# Side Chains at the DUF6869 Domain Interface

## How the starting design sits

The target is a DUF6869 domain-containing protein from Actinomycetes. The binder is an 86-residue helical minibinder. Everything said here about structure and binding is computed; nothing has been measured.

Target sequence: MDEVDDEWSEASVDQSGVCTWSRCDGPVLWGSMAEVASQYWNDSDYRRAKGVYGPAQEFVASLTRSGSPAAIDAIQALVDAAITDAELEFVGAGPLEDLVSHSGHASKFVDDVERRARQQPRFRQAVASMWLGAKVPEHVRARLAAFGAAPLGPESKPKRRK

Starting binder sequence: MKARELFEEFEEEAKHIKDPDSRGSISFIRAVLKILANKEKKKLSKKQKEALKELKKIAKEFLEKGFDPESLSPEKKKKILKKVSS

Computed backbone of the complex, before any changes:
């Protein structure tokens, strides 16, 4: 029953680059990650009564939660399609942080994230918007902090209850 | 109120919300508050302050009354992000 929303593995990318988000309502398909990213930024198609993300947002969230190798490609496509600084920063504070910090895939992706941040100023801008949570391994935290990623709120150690 | 303080309040209250239908709105509010918190180190523009004020209202209503899809529609999300970029 409720487990449908927790089955994030329903997102897939085939060898031709076709992206599929499968749900009980029927699949949503995109011909490429670029098409996913276009819908992510410009489409509001979601179930109003449920308050769910739109299909492109759900697809990206599924990839990040599962740690799919395609997750970083999706994030790259979002960076490429972002028009404003706020959209780039959103990629960092949203799905990129979800992949690295919240979903526990930091060690799997840190090399790729660093490579892209080193080569691409726009990707580096997204990395700089991340807040790193306590679950991120220290060696990953140090590496990403070099590109500007910051500790999550209370972990930055302000005086508490003073 | 600073965006960082609002983020910390929202995060503490929202962590107890398990409703899957609220997931997208919680994620949006969290992400944009972090962006505004980063930007306020250099002082927010007038439009960014308007976005923060609007997010504060949305976050308060959400925490008090539960998720209301009309209060954070896709159109409103786009308008908020546009103000954040200003």

Binder helix 2 lies at the center of the modelled interface. Its F28, A31, V32 and I35 pack on target F90, with A31 also reaching A93 and I35 reaching E89. Alongside them, K34 forms a salt bridge with target E97 and K39 forms one with target E89. At one edge, binder R4, F7, K34 and A37 pack on target W131, and N38 hydrogen-bonds to it. At the other, helix 4 places P74 on target S44, V84 on target A86, and S85 against target T84, with hydrogen bonds to T84 and to the backbone of A86.

## The W131 edge and the ends of helix 4

Problem: A mutant carries two helix 2 substitutions, D21→W and A37→W. D21 only grazes target G51 and V52, while A37 packs on target W131. Is this variant predicted to enhance binding of the binder to the target?

Solution: No, it is predicted to reduce binding, and by a large margin. The current lead remains the starting design. The model gives no trustworthy placement for either tryptophan, so new contacts cannot be read. One possible reason is size: A37 is a small residue already against W131, and a bulky ring may not fit there.

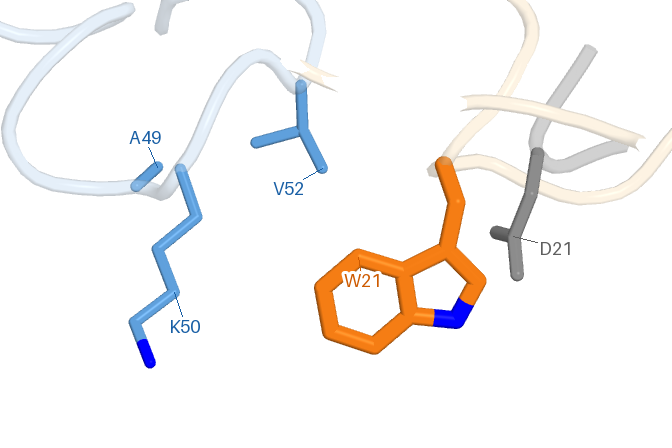
Close-up of D21→W, with the old side chain gray, the new one orange, and target residues A49, K50 and V52 blue. Each close-up shows one of several predicted models, with close polar atoms joined by dashes; some don't hold up in repeat predictions, and the text doesn't count them.

Problem: The next mutant combines S27→D in helix 2 with P74→G in helix 4. S27 has no steady target contact; P74 packs on target S44. Would this variant be predicted to bind the target more weakly than the current lead, or more strongly?

Solution: More strongly, most likely, so both substitutions are carried forward. The binder shifts in its modelled pose. D27 now sits near target D98, a like charge that should not help by itself, and G74 makes only slight contact with target D43. These contacts do not explain the gain, and the two substitutions cannot be separated.

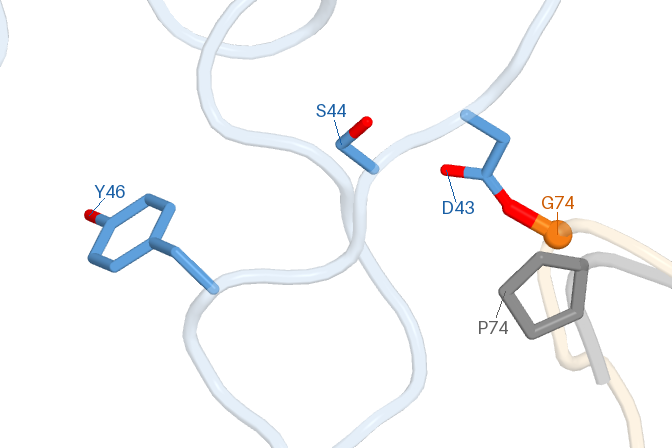
Close-up of P74→G with target residues D43, S44 and Y46.

Problem: Now L52→K in helix 3 is paired with V84→L in helix 4. L52 has no steady target contact, and V84 packs on target A86. Does the pair give this binder better predicted affinity for the target than the current lead has?

Solution: Yes, better predicted affinity, and the mutant becomes the current lead. K52 still has no steady target contact, and L84 touches A86 only lightly. The interface therefore offers no clear reason. Lysine may simply suit an exposed position better than leucine, but that is an inference.

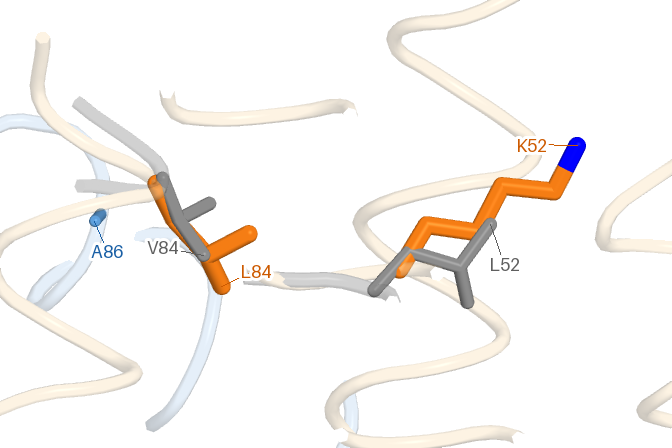
Close-up of V84→L and L52→K with target residue A86.

Problem: This mutant changes two positions back, K52→L and G74→P. K52 has no steady target contact, and G74 lies lightly against target Y46. Is the variant predicted to be an improvement on the current lead?

Solution: No, a step backward in predicted binding, so K52 and G74 stay. L52 again lacks a steady contact, and P74 makes only a slight one with target S44. The result agrees with the two preceding gains, though it cannot say which reversal costs more.

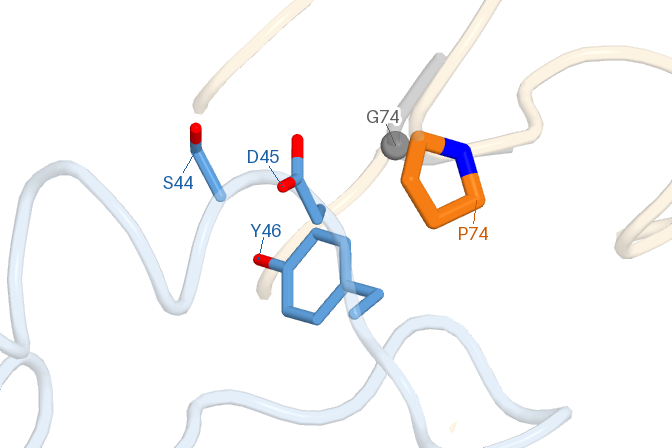
Close-up of G74→P with target residues S44, D45 and Y46, the old binder laid onto the new pose.

## The F90 face, the G51 loop and their neighbors

Problem: Three substitutions arrive together: I35→L in helix 2, E50→K in helix 3 and F67→V in a loop. I35 packs on target E89 and F90, F67 packs on target G51, and E50 has no steady contact. Keep or toss, by predicted binding?

Solution: Toss; predicted binding worsens, and the current lead stands. L35 keeps E89 and F90 and adds target A86, while K50 remains without a steady contact. V67 loses G51, perhaps because valine is smaller than phenylalanine. That loss may contribute, but the trio does not isolate it.

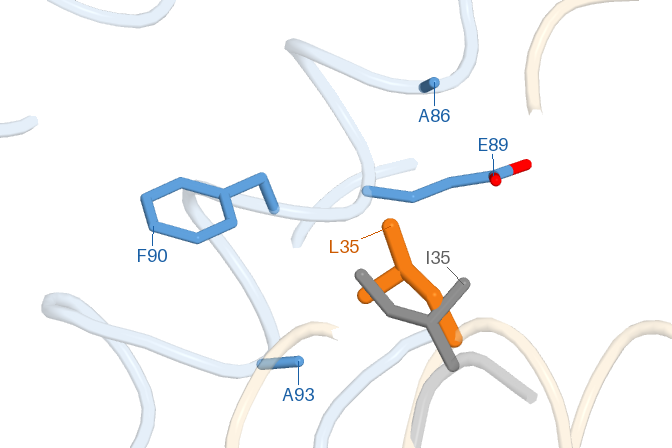
Close-up of I35→L with target residues A86, E89, F90 and A93.

Problem: A mutant joins A51→V in helix 3 to K77→R in helix 4. A51 has no steady target contact, and K77 brushes target V52. Is binding of the binder to the target predicted to be enhanced?

Solution: No, predicted binding is essentially unaltered, and the current lead is kept. V51 still has no steady contact, and R77 lightly touches target D43 as well as V52. Elsewhere, V32 loses its packing on target F90. Arginine preserves lysine's positive charge, which may be why so little changes.

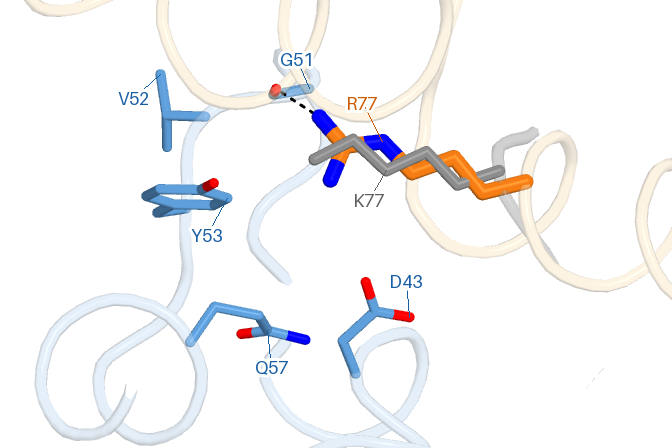
Close-up of K77→R with target residues D43, G51, V52, Y53 and Q57.

Problem: Here R4→Y in helix 1 accompanies D21→W in helix 2. R4 packs on target W131; D21 grazes target K50, G51 and V52. Would this mutant be predicted to bind more weakly than the current lead, or more strongly?

Solution: More weakly, most likely, so neither substitution is adopted. Y4 still packs on W131 and adds target P154, while W21 makes the same light contacts D21 did. The contacts do not account for the loss. Aromatic surface gained at the edge is evidently not enough to raise the prediction.

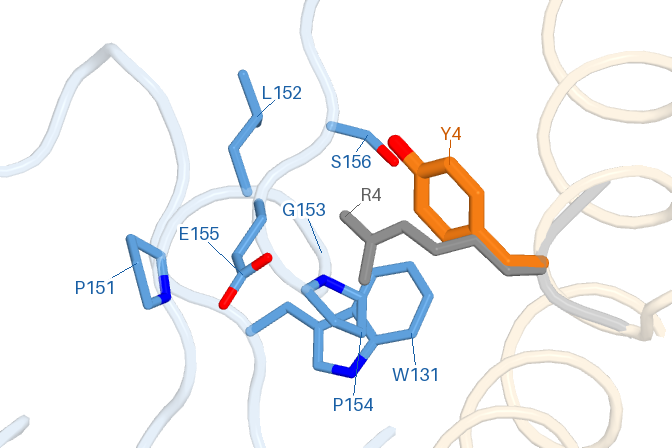
Close-up of R4→Y with target residues W131, P151, L152, G153, P154, E155 and S156.

Problem: The following mutant has P20→R and K34→E in helix 2 and L84→A in helix 4. P20 has no steady contact and L84 only brushes target A86. K34 packs on target A93, E97 and W131, forms a salt bridge with E97, and hydrogen-bonds to the backbone of A93. Does this set give better predicted affinity than the current lead has?

Solution: No, far poorer predicted affinity; the current lead does not change. None of the three new side chains has a trustworthy placement. The likeliest reason is charge: glutamate at position 34 cannot form K34's salt bridge with the acidic E97. The other two substitutions may also contribute.

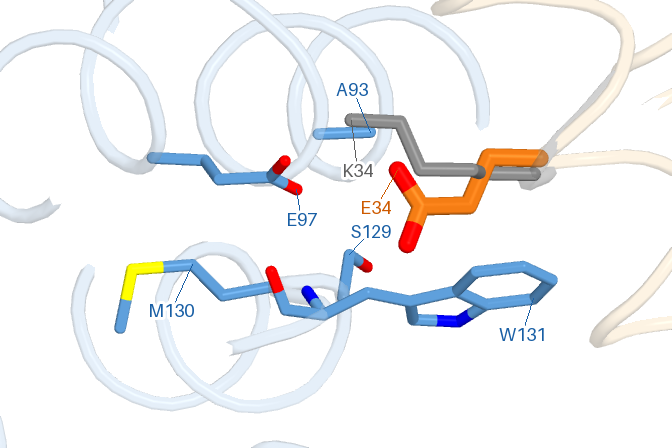
Close-up of K34→E with target residues A93, E97, S129, M130 and W131, the variant laid onto the earlier design's pose.

## Around V52 and Y53

Problem: S25→A in helix 2 is combined with K77→R and K82→L in helix 4. S25 and K77 each brush target V52, and K82 has no steady target contact. Is this mutant predicted to be an improvement on the current lead?

Solution: Yes, a predicted improvement, and all three substitutions enter the current lead. None of the new side chains has a steady target contact, so direct contacts do not explain the gain. K77→R was about neutral beside A51→V, which hints that the benefit needs S25→A or K82→L, without proving it.

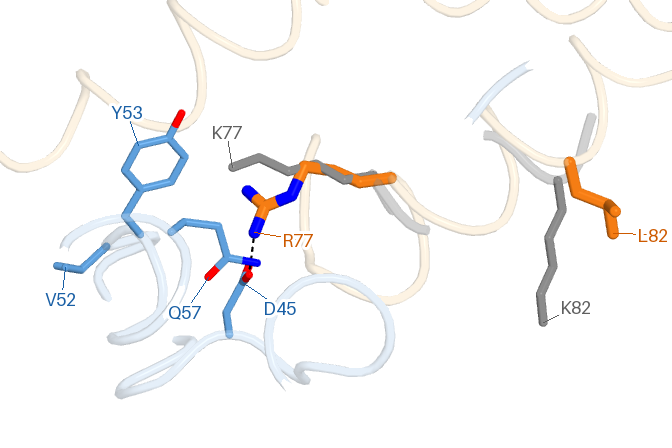
Close-up of K77→R and K82→L with target residues D45, V52, Y53 and Q57.

Problem: A mutant brings R4→E in helix 1 together with G24→F and K41→Q in helix 2. R4 now packs on target W131 and E155 and forms a salt bridge with E155. G24 brushes target Y53, and K41 has no steady contact. Keep or toss, by predicted binding?

Solution: Either; predicted binding is about the same, and the current lead is retained. E4 only grazes W131 and P154, but F24 packs on target Y53 and Q57. The pose shifts: R77 gains a salt bridge with target D43, while D27 loses Y53 and F67 loses G51. These gains may offset the losses, including the salt bridge at E155.

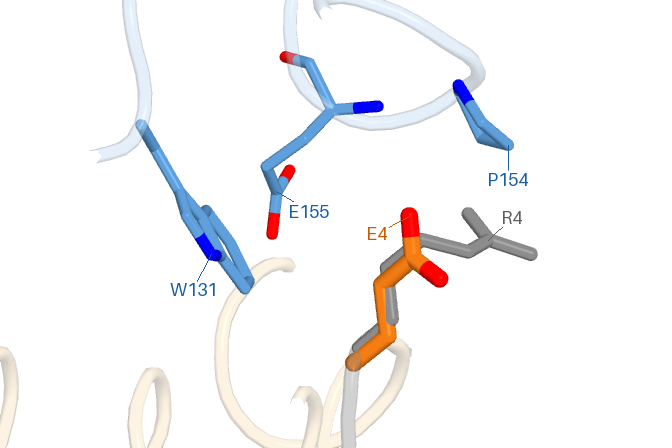
Close-up of R4→E with target residues W131, P154 and E155.

## Helix 4 over F90 and A86

Problem: Two helix 4 substitutions come together, L81→M and L84→E. L81 packs on target F90, and L84 lightly touches target A86. Is this variant predicted to enhance binding to the target?

Solution: No, it is predicted to reduce binding greatly, so the current lead holds. M81 packs on target A86, E87 and F90, yet E84 lies near target E89, a like charge that probably disfavors binding. S85 loses its hydrogen bonds to T84 and the A86 backbone, and D27 loses its packing on Y53. New packing by I35 on A93, N38 on W131 and S85 on A86 does not rescue the prediction.

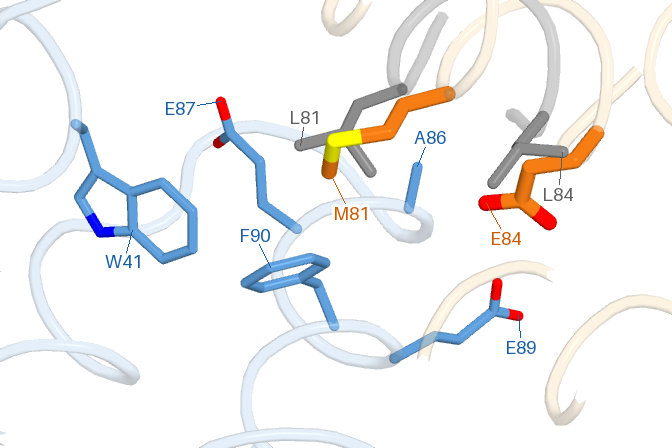
Close-up of L81→M and L84→E with target residues W41, A86, E87, E89 and F90.

Problem: Position 81 changes again, now L81→K with K78→R. L81 packs on target F90, while K78 brushes target W41 and N42. Would the mutant be predicted to bind more weakly than the current lead, or more strongly?

Solution: Far more weakly, most likely, and the current lead stays in place. The model does not place either new side chain with confidence. K78→R keeps its charge, whereas L81→K puts a charge where a greasy side chain met F90. That makes position 81 the likelier source of trouble, though the pair leaves doubt.

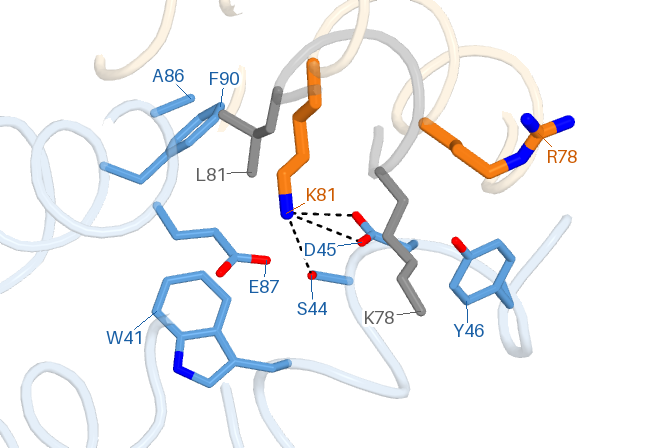
Close-up of L81→K and K78→R with target residues W41, S44, D45, Y46, A86, E87 and F90.

## Helix 2 across F90, helix 4 beside D45 and Y46

Problem: Helix 2 takes R23→M and I35→L. R23 lies near target R65, a like charge, and I35 packs on target E89 and F90. Does the pair give better predicted affinity than the current lead has?

Solution: No, much poorer predicted affinity, and the current lead is unchanged. Neither new side chain is placed reliably. Removing a like charge near R65 might have been expected to help, so the known contacts leave this result unexplained.

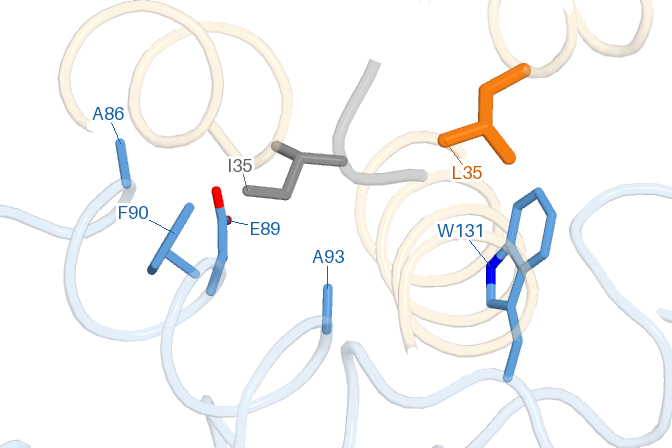
Close-up of I35→L with target residues A86, E89, F90, A93 and W131, the variant laid onto the earlier design's pose.

Problem: In helix 4, R77→N joins L81→V. R77 has no steady target contact; L81 packs on target F90. Is this mutant predicted to be an improvement on the current lead?

Solution: No, a large step backward in predicted binding; the current lead survives. N77 packs on target D45 and V81 on target Y46 as the pose shifts. F28 moves from F90 to D45, V32 also loses F90, and F67 loses G51. Lost hydrophobic packing around F90 is the likely reason.

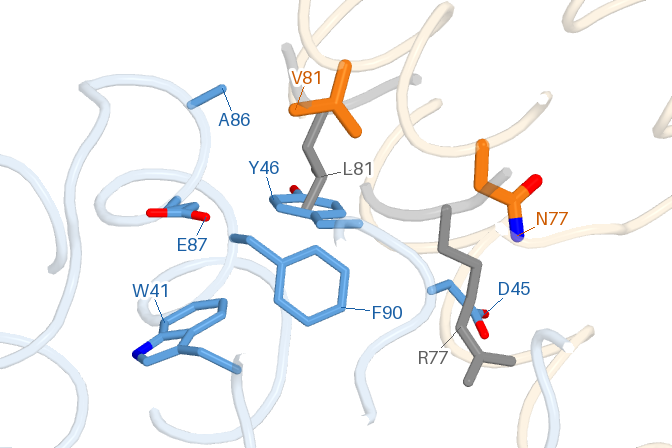
Close-up of L81→V and R77→N with target residues W41, D45, Y46, A86, E87 and F90.

Problem: R23→K and F28→D both alter helix 2. R23 sits near the like-charged target R65, and F28 packs on target F90. Keep or toss, by predicted binding?

Solution: Toss; predicted binding worsens greatly, and the current lead persists. K23 has no steady contact. D28 gains a salt bridge with target R48, and L81 picks up A86 in a shifted pose. The new charge pair apparently does not repay the loss of F28's aromatic packing on F90.

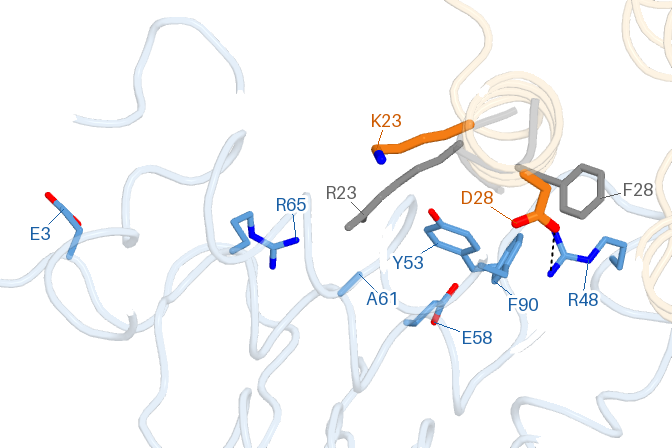
Close-up of F28→D and R23→K with target residues E3, R48, Y53, E58, A61, R65 and F90.

Problem: Next come G24→P in helix 2 and K78→V in helix 4. G24 brushes target Y53, and K78 brushes target W41 and N42. Is binding to the target predicted to be enhanced?

Solution: No, it is predicted to fall sharply, so the current lead is not replaced. P24 packs on Y53, V78 packs on target Y46, and N38 gains a hydrogen bond to the backbone of S129, while F67 loses G51. Proline commonly disrupts a helix, which may outweigh the added contacts.

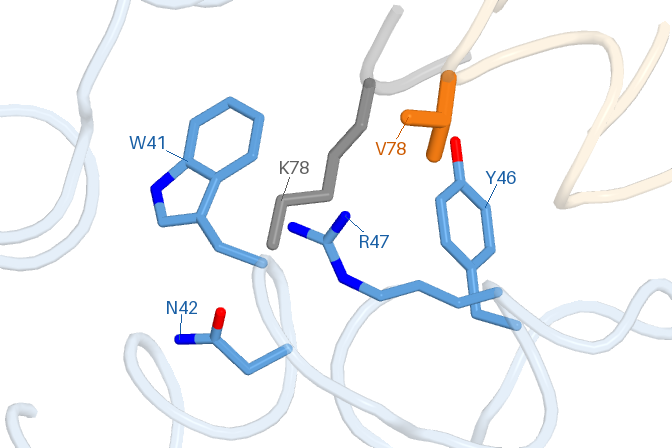
Close-up of K78→V with target residues W41, N42, Y46 and R47.

Problem: A31→Y and I35→V in helix 2 accompany L72→F in a loop. A31 packs on target F90 and A93, I35 packs on E89 and F90, and L72 has no steady contact. Would this mutant be predicted to bind more weakly than the current lead, or more strongly?

Solution: Probably neither; predicted binding is roughly equal, and the current lead is kept. Y31 packs on target F90, G94, P95 and D98 and hydrogen-bonds to D98. V35 keeps both of I35's contacts, and F72 adds none. N38 gains a hydrogen bond to the S129 backbone, but S85 loses its bond to the A86 backbone, so gains and losses may balance.

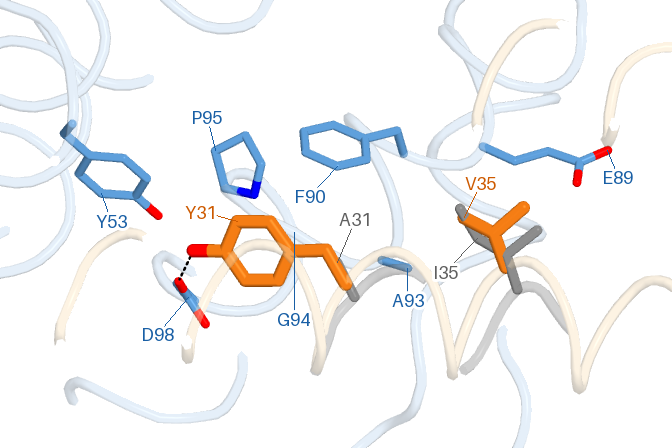
Close-up of A31→Y and I35→V with target residues Y53, E89, F90, A93, G94, P95 and D98.

## The final design

The overall best is the mutant that introduced S25→A, K77→R and K82→L, built on S27→D, P74→G, L52→K and V84→L. It is predicted to bind far better than the starting design, and its modelled interface is confident.

Final binder sequence: MKARELFEEFEEEAKHIKDPDSRGAIDFIRAVLKILANKEKKKLSKKQKEAKKELKKIAKEFLEKGFDPESLSGEKRKKILLKLSS

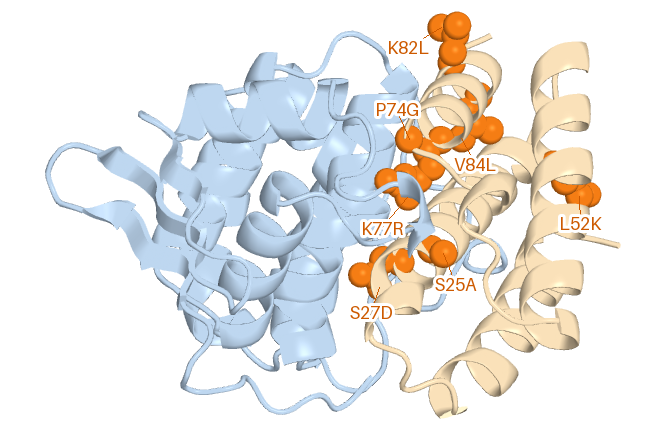
The whole final complex, with the target pale blue, the binder pale orange, and side chains that differ from the start shown as orange spheres.

## What this target wants from a binder

The predictions favor a hydrophobic patch over target F90, built by binder F28, A31, V32, I35 and L81. Position 28 appears to want an aromatic side chain rather than an acid. Position 81 appears to want leucine: methionine, lysine and valine all appear in much weaker predicted mutants, though always with a partner substitution. Position 35 accepts valine in a neutral mutant, while leucine appears only in losing ones. Position 31 seems to tolerate tyrosine.

Around that patch, charge should complement the target. K34 suits acidic E97 and K39 suits acidic E89; the mutant with glutamate at 34 fares far worse. An acid at position 84, near E89, also looks unwise. At the W131 edge, F7, A37 and N38 supply contacts, and a tryptophan at 37 is a poor bet. R4 can pair with E155, but a mutant lacking that pair scores about equally, so its value is uncertain.

S85 offers polar contacts to T84 and A86, and F67 packs on G51; both are worth keeping, though neither has been tested alone. Avoid proline at position 24. Finally, several predicted gains come from substitutions with little or no direct contact, so a contact list alone is an incomplete guide to this target.